Side-chain replacements in a minibinder against a nitrite reductase subunit

The target was the bacterial assimilatory nitrite reductase [NAD(P)H] small subunit.

Target sequence: MSATVSTAALVKTRSVALGSLWQIPLGEGRVFTIGERSFAVFRARDGGVHATDPFCPHRQGPLADGLVGAGTVTCPFHGFRFDLRTGCAIGHDCPPIGTYRVSVDAYGDIHLHLE

Starting binder sequence: SGFSLKQKKEIVKKMKEFVKENKKELLKAGVSEKELKEFLKEFEKKVFEGSAEEGMAFAILFFAGVDSDEIDRKLQELMNEFRELEKQ

This is the structural model for those sequences.
């Protein structure tokens, strides 16, 4: 990922503030773009927040528009389902999606942690 | 923690007011009166026996699963008030 900021010799994760968790309605996802990379971020129905690749590996279905269940997302194109915590396909012979660490701070702001 | 005792008292006061002012909408969203009472008791405990940040994180978790655009908007406003309080 292209970035203008260099880290010290000891590589540390970068944290990027994405804004309020409340901008994502319950049970929905939103796409966030940081530099040239995009991420799908979900507010699951249990209130958990998850970040994944933006597109399904099968046919590039937009995961943020998918059906969000209890810890899963179902791609809107062909119904491929993925675990939001692990990225593993559920019941399908499909490659996993990337997942990324995300946290919510004391003010309700989402932070995406890269690398 | 970045919050004084005075600020902790204000945070607890504002959270109690938030629950009171929004009780009807919270009940409609499926949160029982018992859950709200237990939430406020535990919130206050975490703020004073722990830290304001610990209490606020507990509140974020509690309300993150509430399905209401109105509650979401008002929680954003409340968190902005807490941000401004921290700057003082």
């Amino acid at each position: 990922m292209s970035a203008t900021v260099s880290t010290a010799a000891l590589v540390k994760t970068r944290s990027v503030a994405l804004g309020s968790l409340w901008q994502i309605p319950l049970g929905e996802g939103r796409v966030f773009t940081i530099g040239e990379r995009s991420f799908a971020v979900f507010r699951a129905r249990d209130g958990g927040v998850h970040a994944t690749d933006p597109f399904c590996p099968h046919r590039q279905g937009p995961l943020a528009d998918g059906l969000v269940g209890a810890g899963t997302v179902t791609c809107p194109f062909h119904g491929f389902r993925f675990d939001l915590r692990t990225g593993c396909a559920i019941g399908h012979d499909c490659p996993p999606i990337g997942t990324y660490r995300v946290s919510v701070d004391a003010y309700g702001d989402i932070h995406l942690h890269l690398e | 923690s970045g919050f004084s005792l005075k600020q902790k008292k204000e945070i607890v006061k504002k959270m109690k007011e938030f629950v009171k002012e929004n009780k009807k909408e919270l009940l409609k969203a499926g949160v029982s009166e018992k859950e709200l009472k237990e939430f406020l008791k535990e919130f206050e405990k975490k703020v004073f026996e722990g830290s304001a940040e610990e209490g606020m994180a507990f509140a974020i978790l509690f309300f993150a699963g509430v399905d209401s655009d109105e509650i979401d908007r008002k929680l954003q406003e409340l968190m902005n008030e807490f941000r401004e309080l921290e700057k003082q």

Nothing was measured in a laboratory: every structure and outcome was a computed prediction.

The first variant carried Ile60Val in the binder's third helix, where isoleucine lay against target Trp22 and Gly108. There was reason to expect much stronger binding, and this became the running best. Valine kept both contacts, while binder Ala57 reached target Ala106 and binder Phe63 reached Trp22. Removing one carbon probably let the helix settle closer.

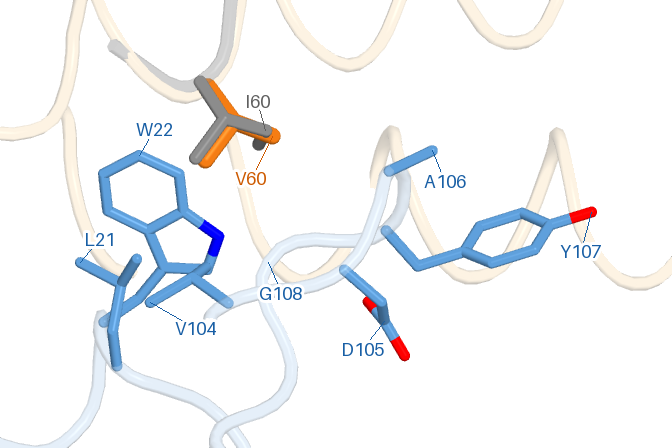
Ile60Val near target Trp22 and Gly108, with the old side chain in gray, the new one in orange and target residues in blue. Throughout, dashed lines are the polar contacts of just the one model drawn; a bond that most other predictions lack is treated as absent in the text.

Phe63Ser changed a third-helix residue whose ring rested on target Trp22 and whose backbone hydrogen-bonded to target Arg43. Relative to the running best, the predicted interaction was far weaker. No reliable bound arrangement emerged, suggesting that a small polar group could not stand in for the ring.

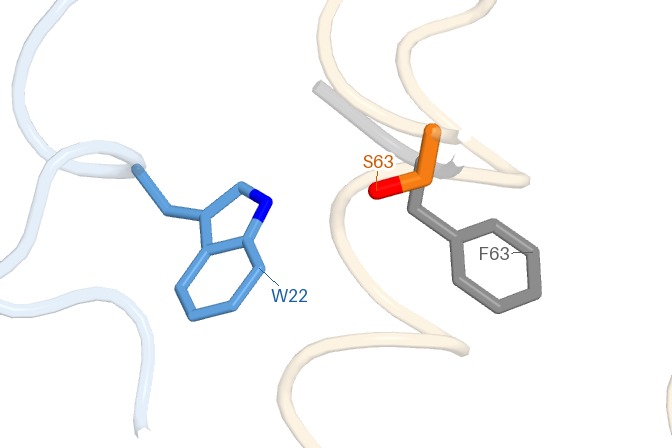
Phe63Ser beside target Trp22.

In the binder's fourth helix, Phe82Tyr added a hydroxyl to a ring touching target Tyr107. The predicted binding outlook was favorable, and the replacement was carried forward. Tyrosine stayed on Tyr107. Binder Ala64 and Met79 gained contacts with target Leu21 and Trp22, respectively, while binder Ala57 left target Ala106. The benefit may have come from a small reseating of both helices.

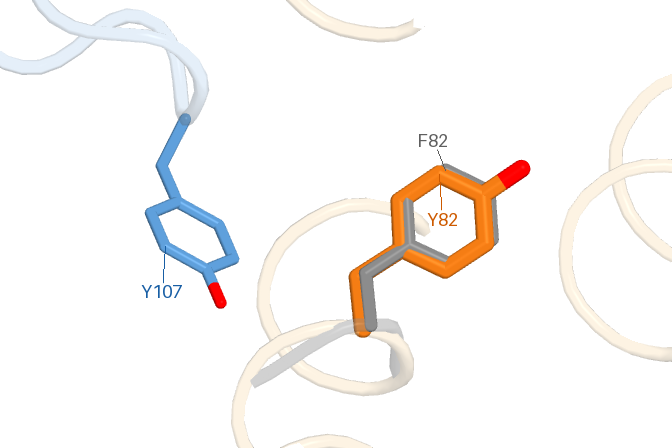
Phe82Tyr beside target Tyr107.

Gln76Leu replaced a fourth-helix glutamine lying against target Ser20 and Trp22. Much weaker binding was to be expected. Leucine kept only Trp22, and among other shifts, the backbone of binder Val66 lost its hydrogen bond to target Arg43. A polar amide probably suited this spot better than a branched hydrocarbon.

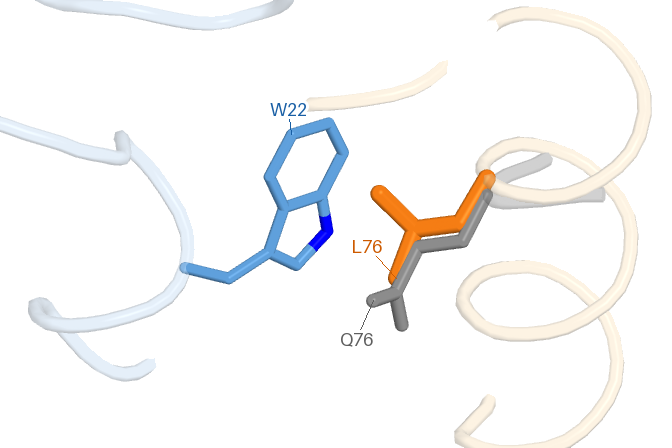
Gln76Leu near target Trp22, with the old binder laid onto the new pose.

Next door, Leu75Phe put a ring in place of a leucine that also touched target Trp22. Compared with the running best, the modelled interaction weakened greatly. Phenylalanine still met Trp22 and some contacts formed elsewhere, but binder Met56, Ala64 and Val66 lost their respective links to target Tyr107, Gly47 and Arg43. The extra bulk may have nudged the binder out of position.

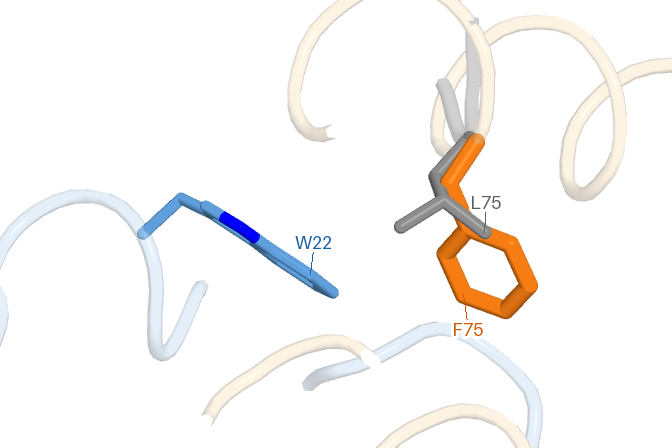
Leu75Phe near target Trp22, with the old binder superimposed on the new pose.

Phe63Ile exchanged the binder ring on target Trp22 for a branched aliphatic side chain. The computed outlook for binding was strongly negative. The binder could not be placed with confidence, so hydrophobicity alone was apparently no substitute for the flat shape of phenylalanine.

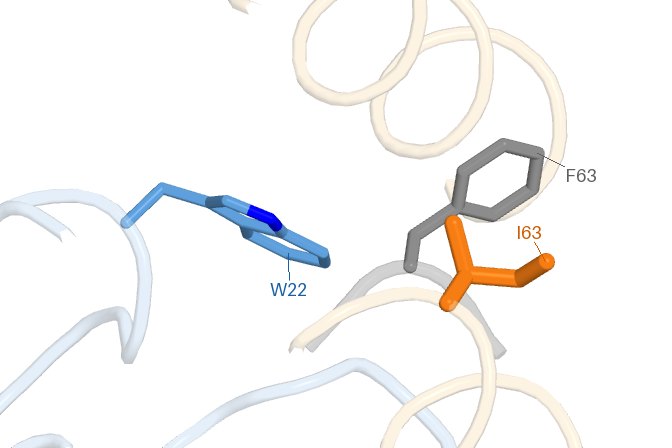
Phe63Ile next to target Trp22.

Ala64Met lengthened a third-helix residue that nestled against target Leu21 and Gly47 and hydrogen-bonded through its backbone to target Arg43. There was reason to expect a large loss of binding. Methionine touched target Leu21 and Val104 but gave up Gly47 and the Arg43 bond, and binder Val60 came away from target Trp22 and Gly108. The longer side chain probably propped the helix off the surface.

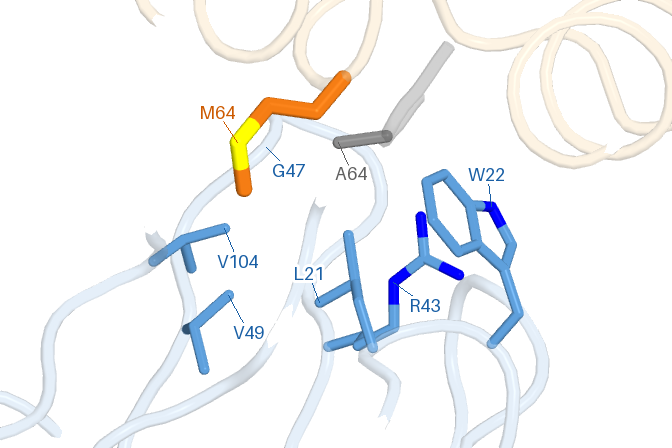
Ala64Met among target Leu21, Arg43, Gly47 and Val104.

Gly65Ser gave a side chain to a third-helix glycine that only grazed target Leu26, Arg43 and Gly47. Against the running best, predicted binding fell sharply. Serine still brushed Leu26 and Gly47, but binder Met56 lost target Tyr107 and binder Ala64 lost target Leu21. Glycine may have mattered for the close approach or backbone shape it allowed.

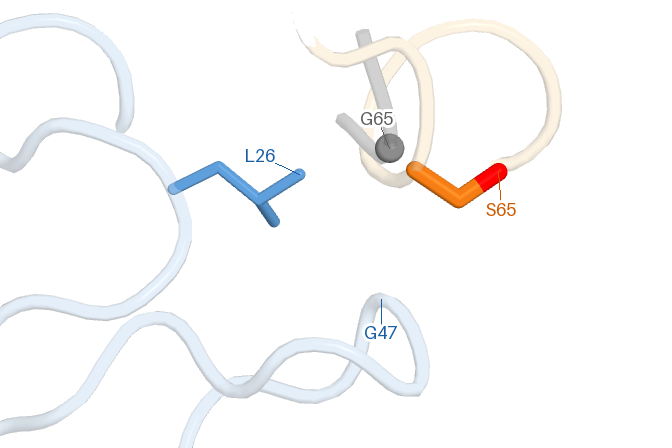
Gly65Ser near target Leu26 and Gly47.

Ala64Gln placed a long polar side chain where the binder's alanine met target Leu21, Gly47 and Arg43. The predicted binding outlook was much poorer. Glutamine hydrogen-bonded to the Gly47 backbone, and binder Asp69 formed a salt bridge with target Arg45. However, the backbone bonds from binder positions 64 and 66 to Arg43 disappeared, as did the packing of binder Val60. New polar contacts seemingly could not make up for a crowded fit.

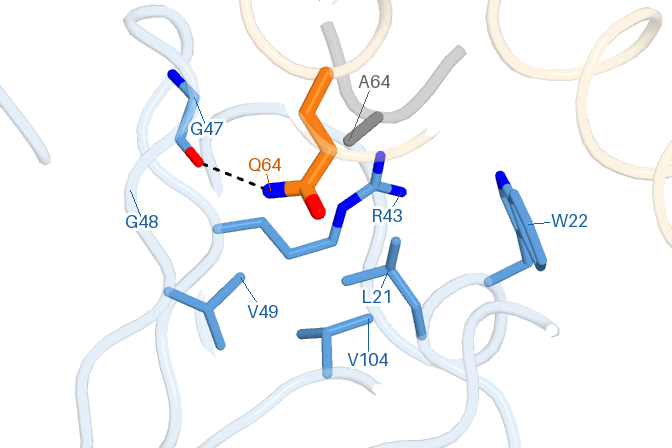
Ala64Gln among target Leu21, Trp22, Arg43 and Gly47.

Phe63Pro introduced proline at the binder position that touched target Trp22 and bonded to target Arg43. Binding was expected to be far weaker. There was no dependable pose to inspect, but the missing aromatic ring was a likely cause, and proline, lacking a backbone amide hydrogen, may also have distorted the helix.

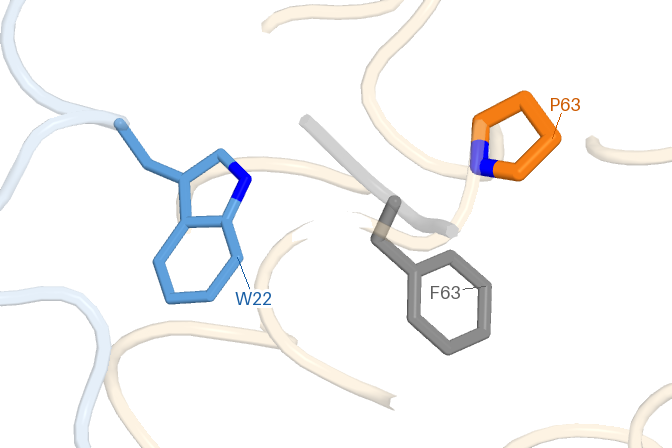
Phe63Pro near target Trp22, with the variant laid onto the earlier design's pose.

Asp67Ile altered the loop between the binder's third and fourth helices, where aspartate leaned on target Leu26. Relative to the running best, the computed interaction was much weaker. The binder's placement became uncertain, leaving no contacts to explain the result. Aspartate often stabilizes turns near the start of a helix, a role isoleucine perhaps could not fill.

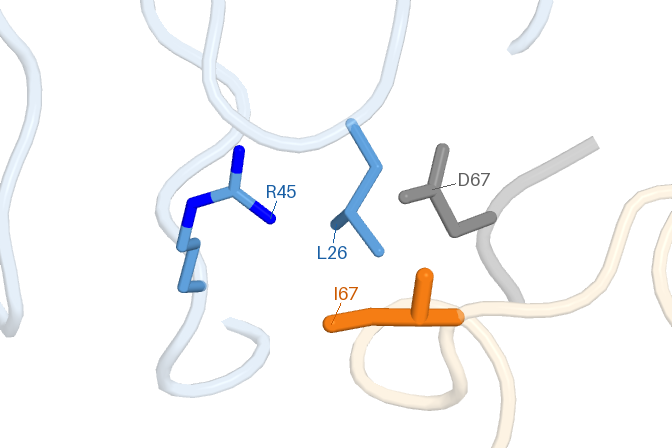
Asp67Ile near target Leu26 and Arg45.

Met79Val shortened a fourth-helix side chain that spanned target Trp22 and Tyr107. The modelled outlook for binding was negative. Valine reached only Tyr107, and several contacts along the binder's third helix were rearranged. Methionine's length and flexibility were probably needed to touch both rings at once.

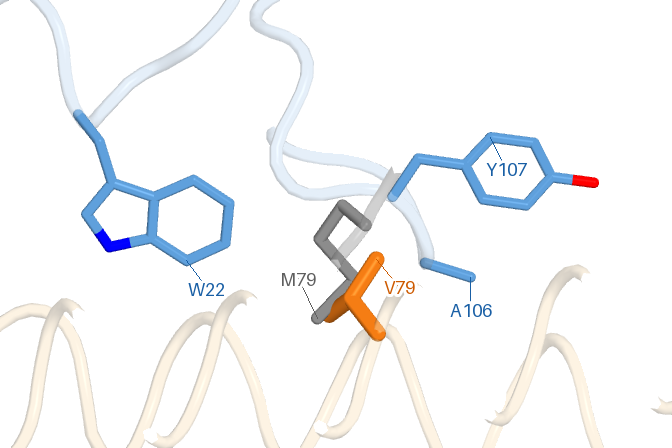
Met79Val with target Trp22, Ala106 and Tyr107.

Asp69Lys reversed a charge early in the fourth helix, where aspartate made only glancing contact with target Pro25. There was reason to expect neither stronger nor weaker binding, and the running best stayed as it was. Lysine settled against Pro25 with no other contacts changing, which suggested a tolerant position on the rim of the interface.

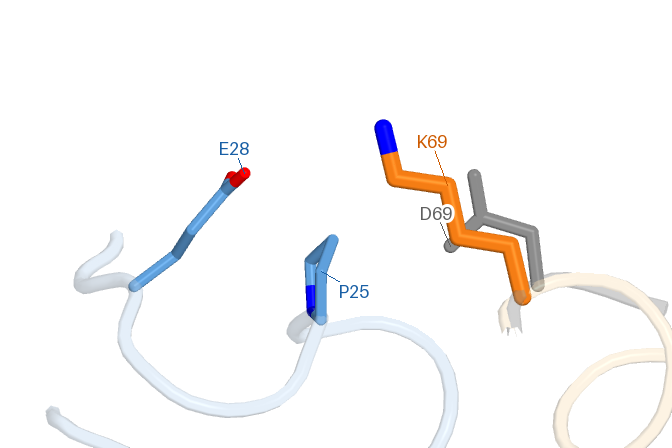
Asp69Lys near target Pro25 and Glu28.

Ala64Glu brought a negative charge to the binder site adjoining target Leu21, Gly47 and Arg43. Set against the running best, it was predicted to bind far more weakly. Glutamate retained only Gly47, and binder Val60 lost target Trp22. Since methionine and glutamine had also fared badly here, size seemed a likelier cause than charge.

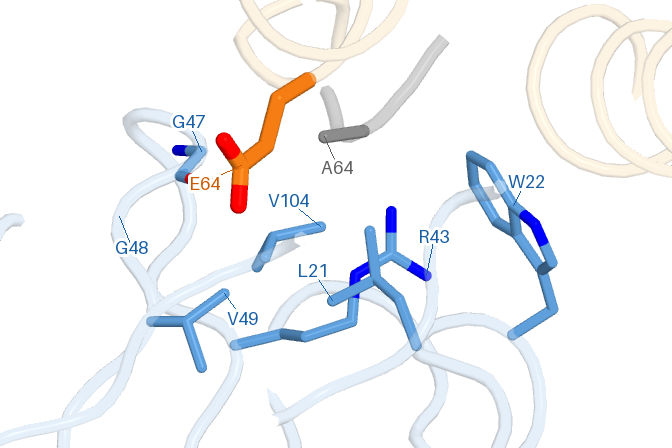
Ala64Glu among target Leu21, Trp22, Arg43 and Gly47.

Gly65Asn placed an amide side chain at the binder glycine that skimmed target Leu26, Arg43 and Gly47. The predicted binding outlook was very unfavorable, and no trustworthy complex emerged. Together with the serine result, this suggested that the end of the third helix needed glycine's small size or conformational freedom.

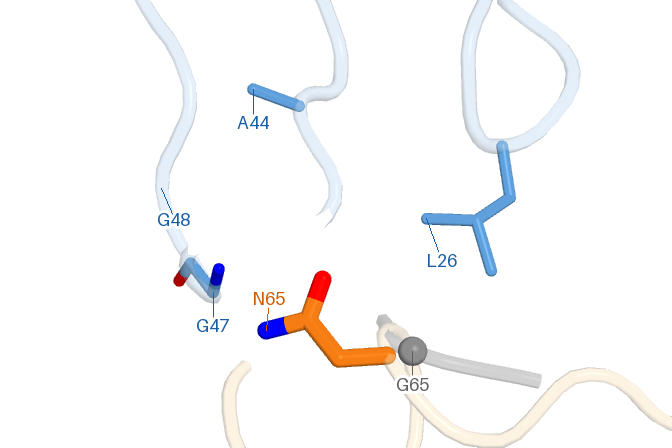
Gly65Asn near target Leu26, Ala44, Gly47 and Gly48.

Arg83Phe replaced a fourth-helix arginine that lay along target Tyr107 and formed a salt bridge with target Asp109. A large drop in binding strength was expected. Phenylalanine preserved the Tyr107 contact but could not pair with Asp109. With no other contacts changed, the lost salt bridge was the most plausible explanation.

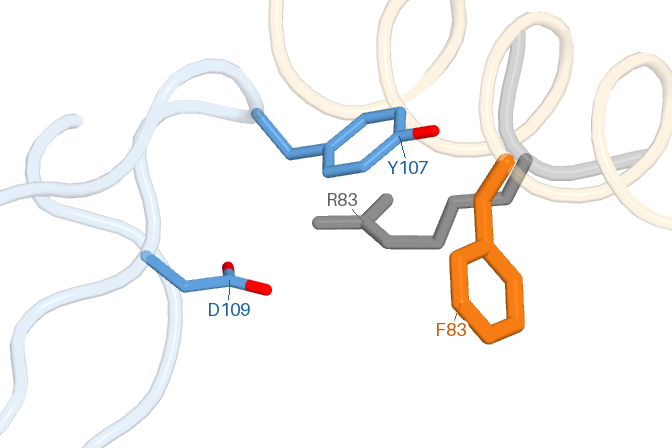
Arg83Phe with target Tyr107 and Asp109.

Leu61Gln put a polar residue in place of a third-helix leucine that had no consistent contact with the target. Relative to the running best, the predicted interaction was stronger, and the replacement was kept. Glutamine made no lasting contact either, so the interface did not explain the gain. A polar side chain may simply have suited this part of the binder better.

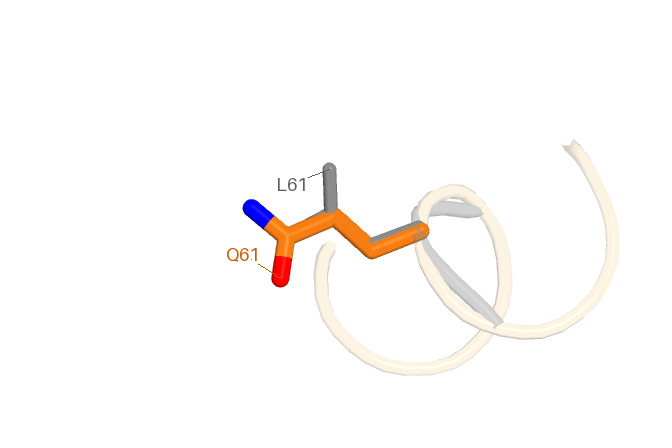
Leu61Gln, with no target residue close enough to be drawn.

Leu75Trp set a bulky indole at the fourth-helix position where leucine met target Trp22. The computed binding outlook was far worse. The new tryptophan touched Trp22, but binder Met79 no longer did. As with phenylalanine here, a large ring probably disturbed the surrounding fit.

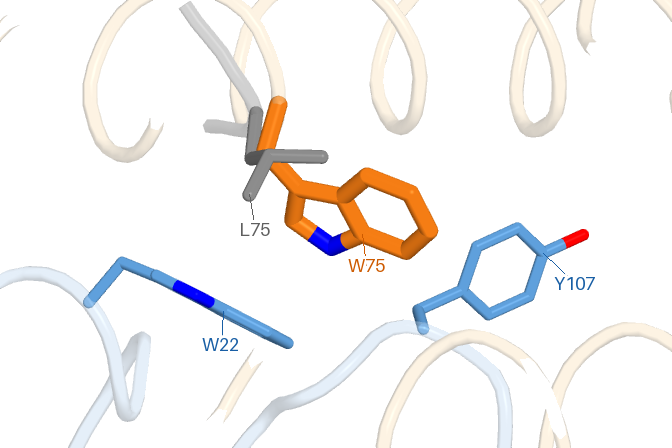
Leu75Trp with target Trp22 and Tyr107.

The best design overall combined Ile60Val, Phe82Tyr and Leu61Gln, and its predicted binding was far stronger than that of the starting binder.

Final binder sequence: SGFSLKQKKEIVKKMKEFVKENKKELLKAGVSEKELKEFLKEFEKKVFEGSAEEGMAFAVQFFAGVDSDEIDRKLQELMNEYRELEKQ

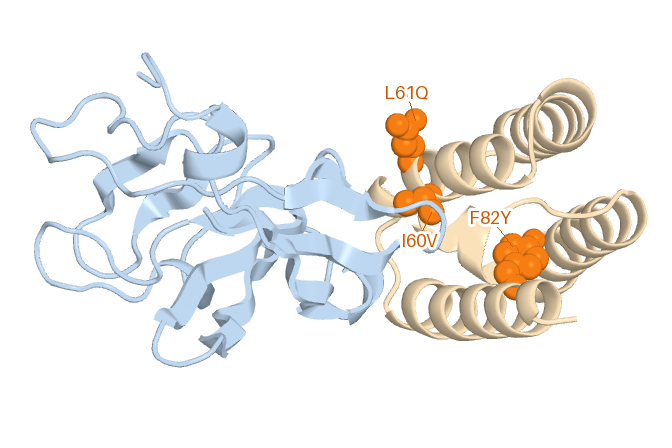
The whole final complex, with the target in pale blue, the binder in pale orange and the side chains that differ from the start as orange spheres.

The predictions favored a binder whose third and fourth helices fitted closely around two target rings, Trp22 and Tyr107. Around Trp22, the binder did best with a compact Val60, an aromatic Phe63, an aliphatic Leu75 and a polar Gln76, which hydrogen-bonded to the Trp22 backbone in the final model. Binder Met56, Tyr82, Arg83 and Glu86 engaged Tyr107, and the long Met79 bridged both rings. Polar anchors completed the modelled interface: target Arg43 bonded to the binder backbone at positions 63, 64 and 66 and paired with binder Asp72, while target Asp109 paired with binder Arg83.

The predictions also favored keeping the binder's Ala64 and Gly65 tiny, retaining Asp67 in the loop and using polar glutamine at 61, while either charge was tolerated at 69. They argued against adding bulk at 64, 65 or 75, removing the ring at 63, shortening 79, or trading the polar side chains at 67, 76 and 83 for hydrophobic ones.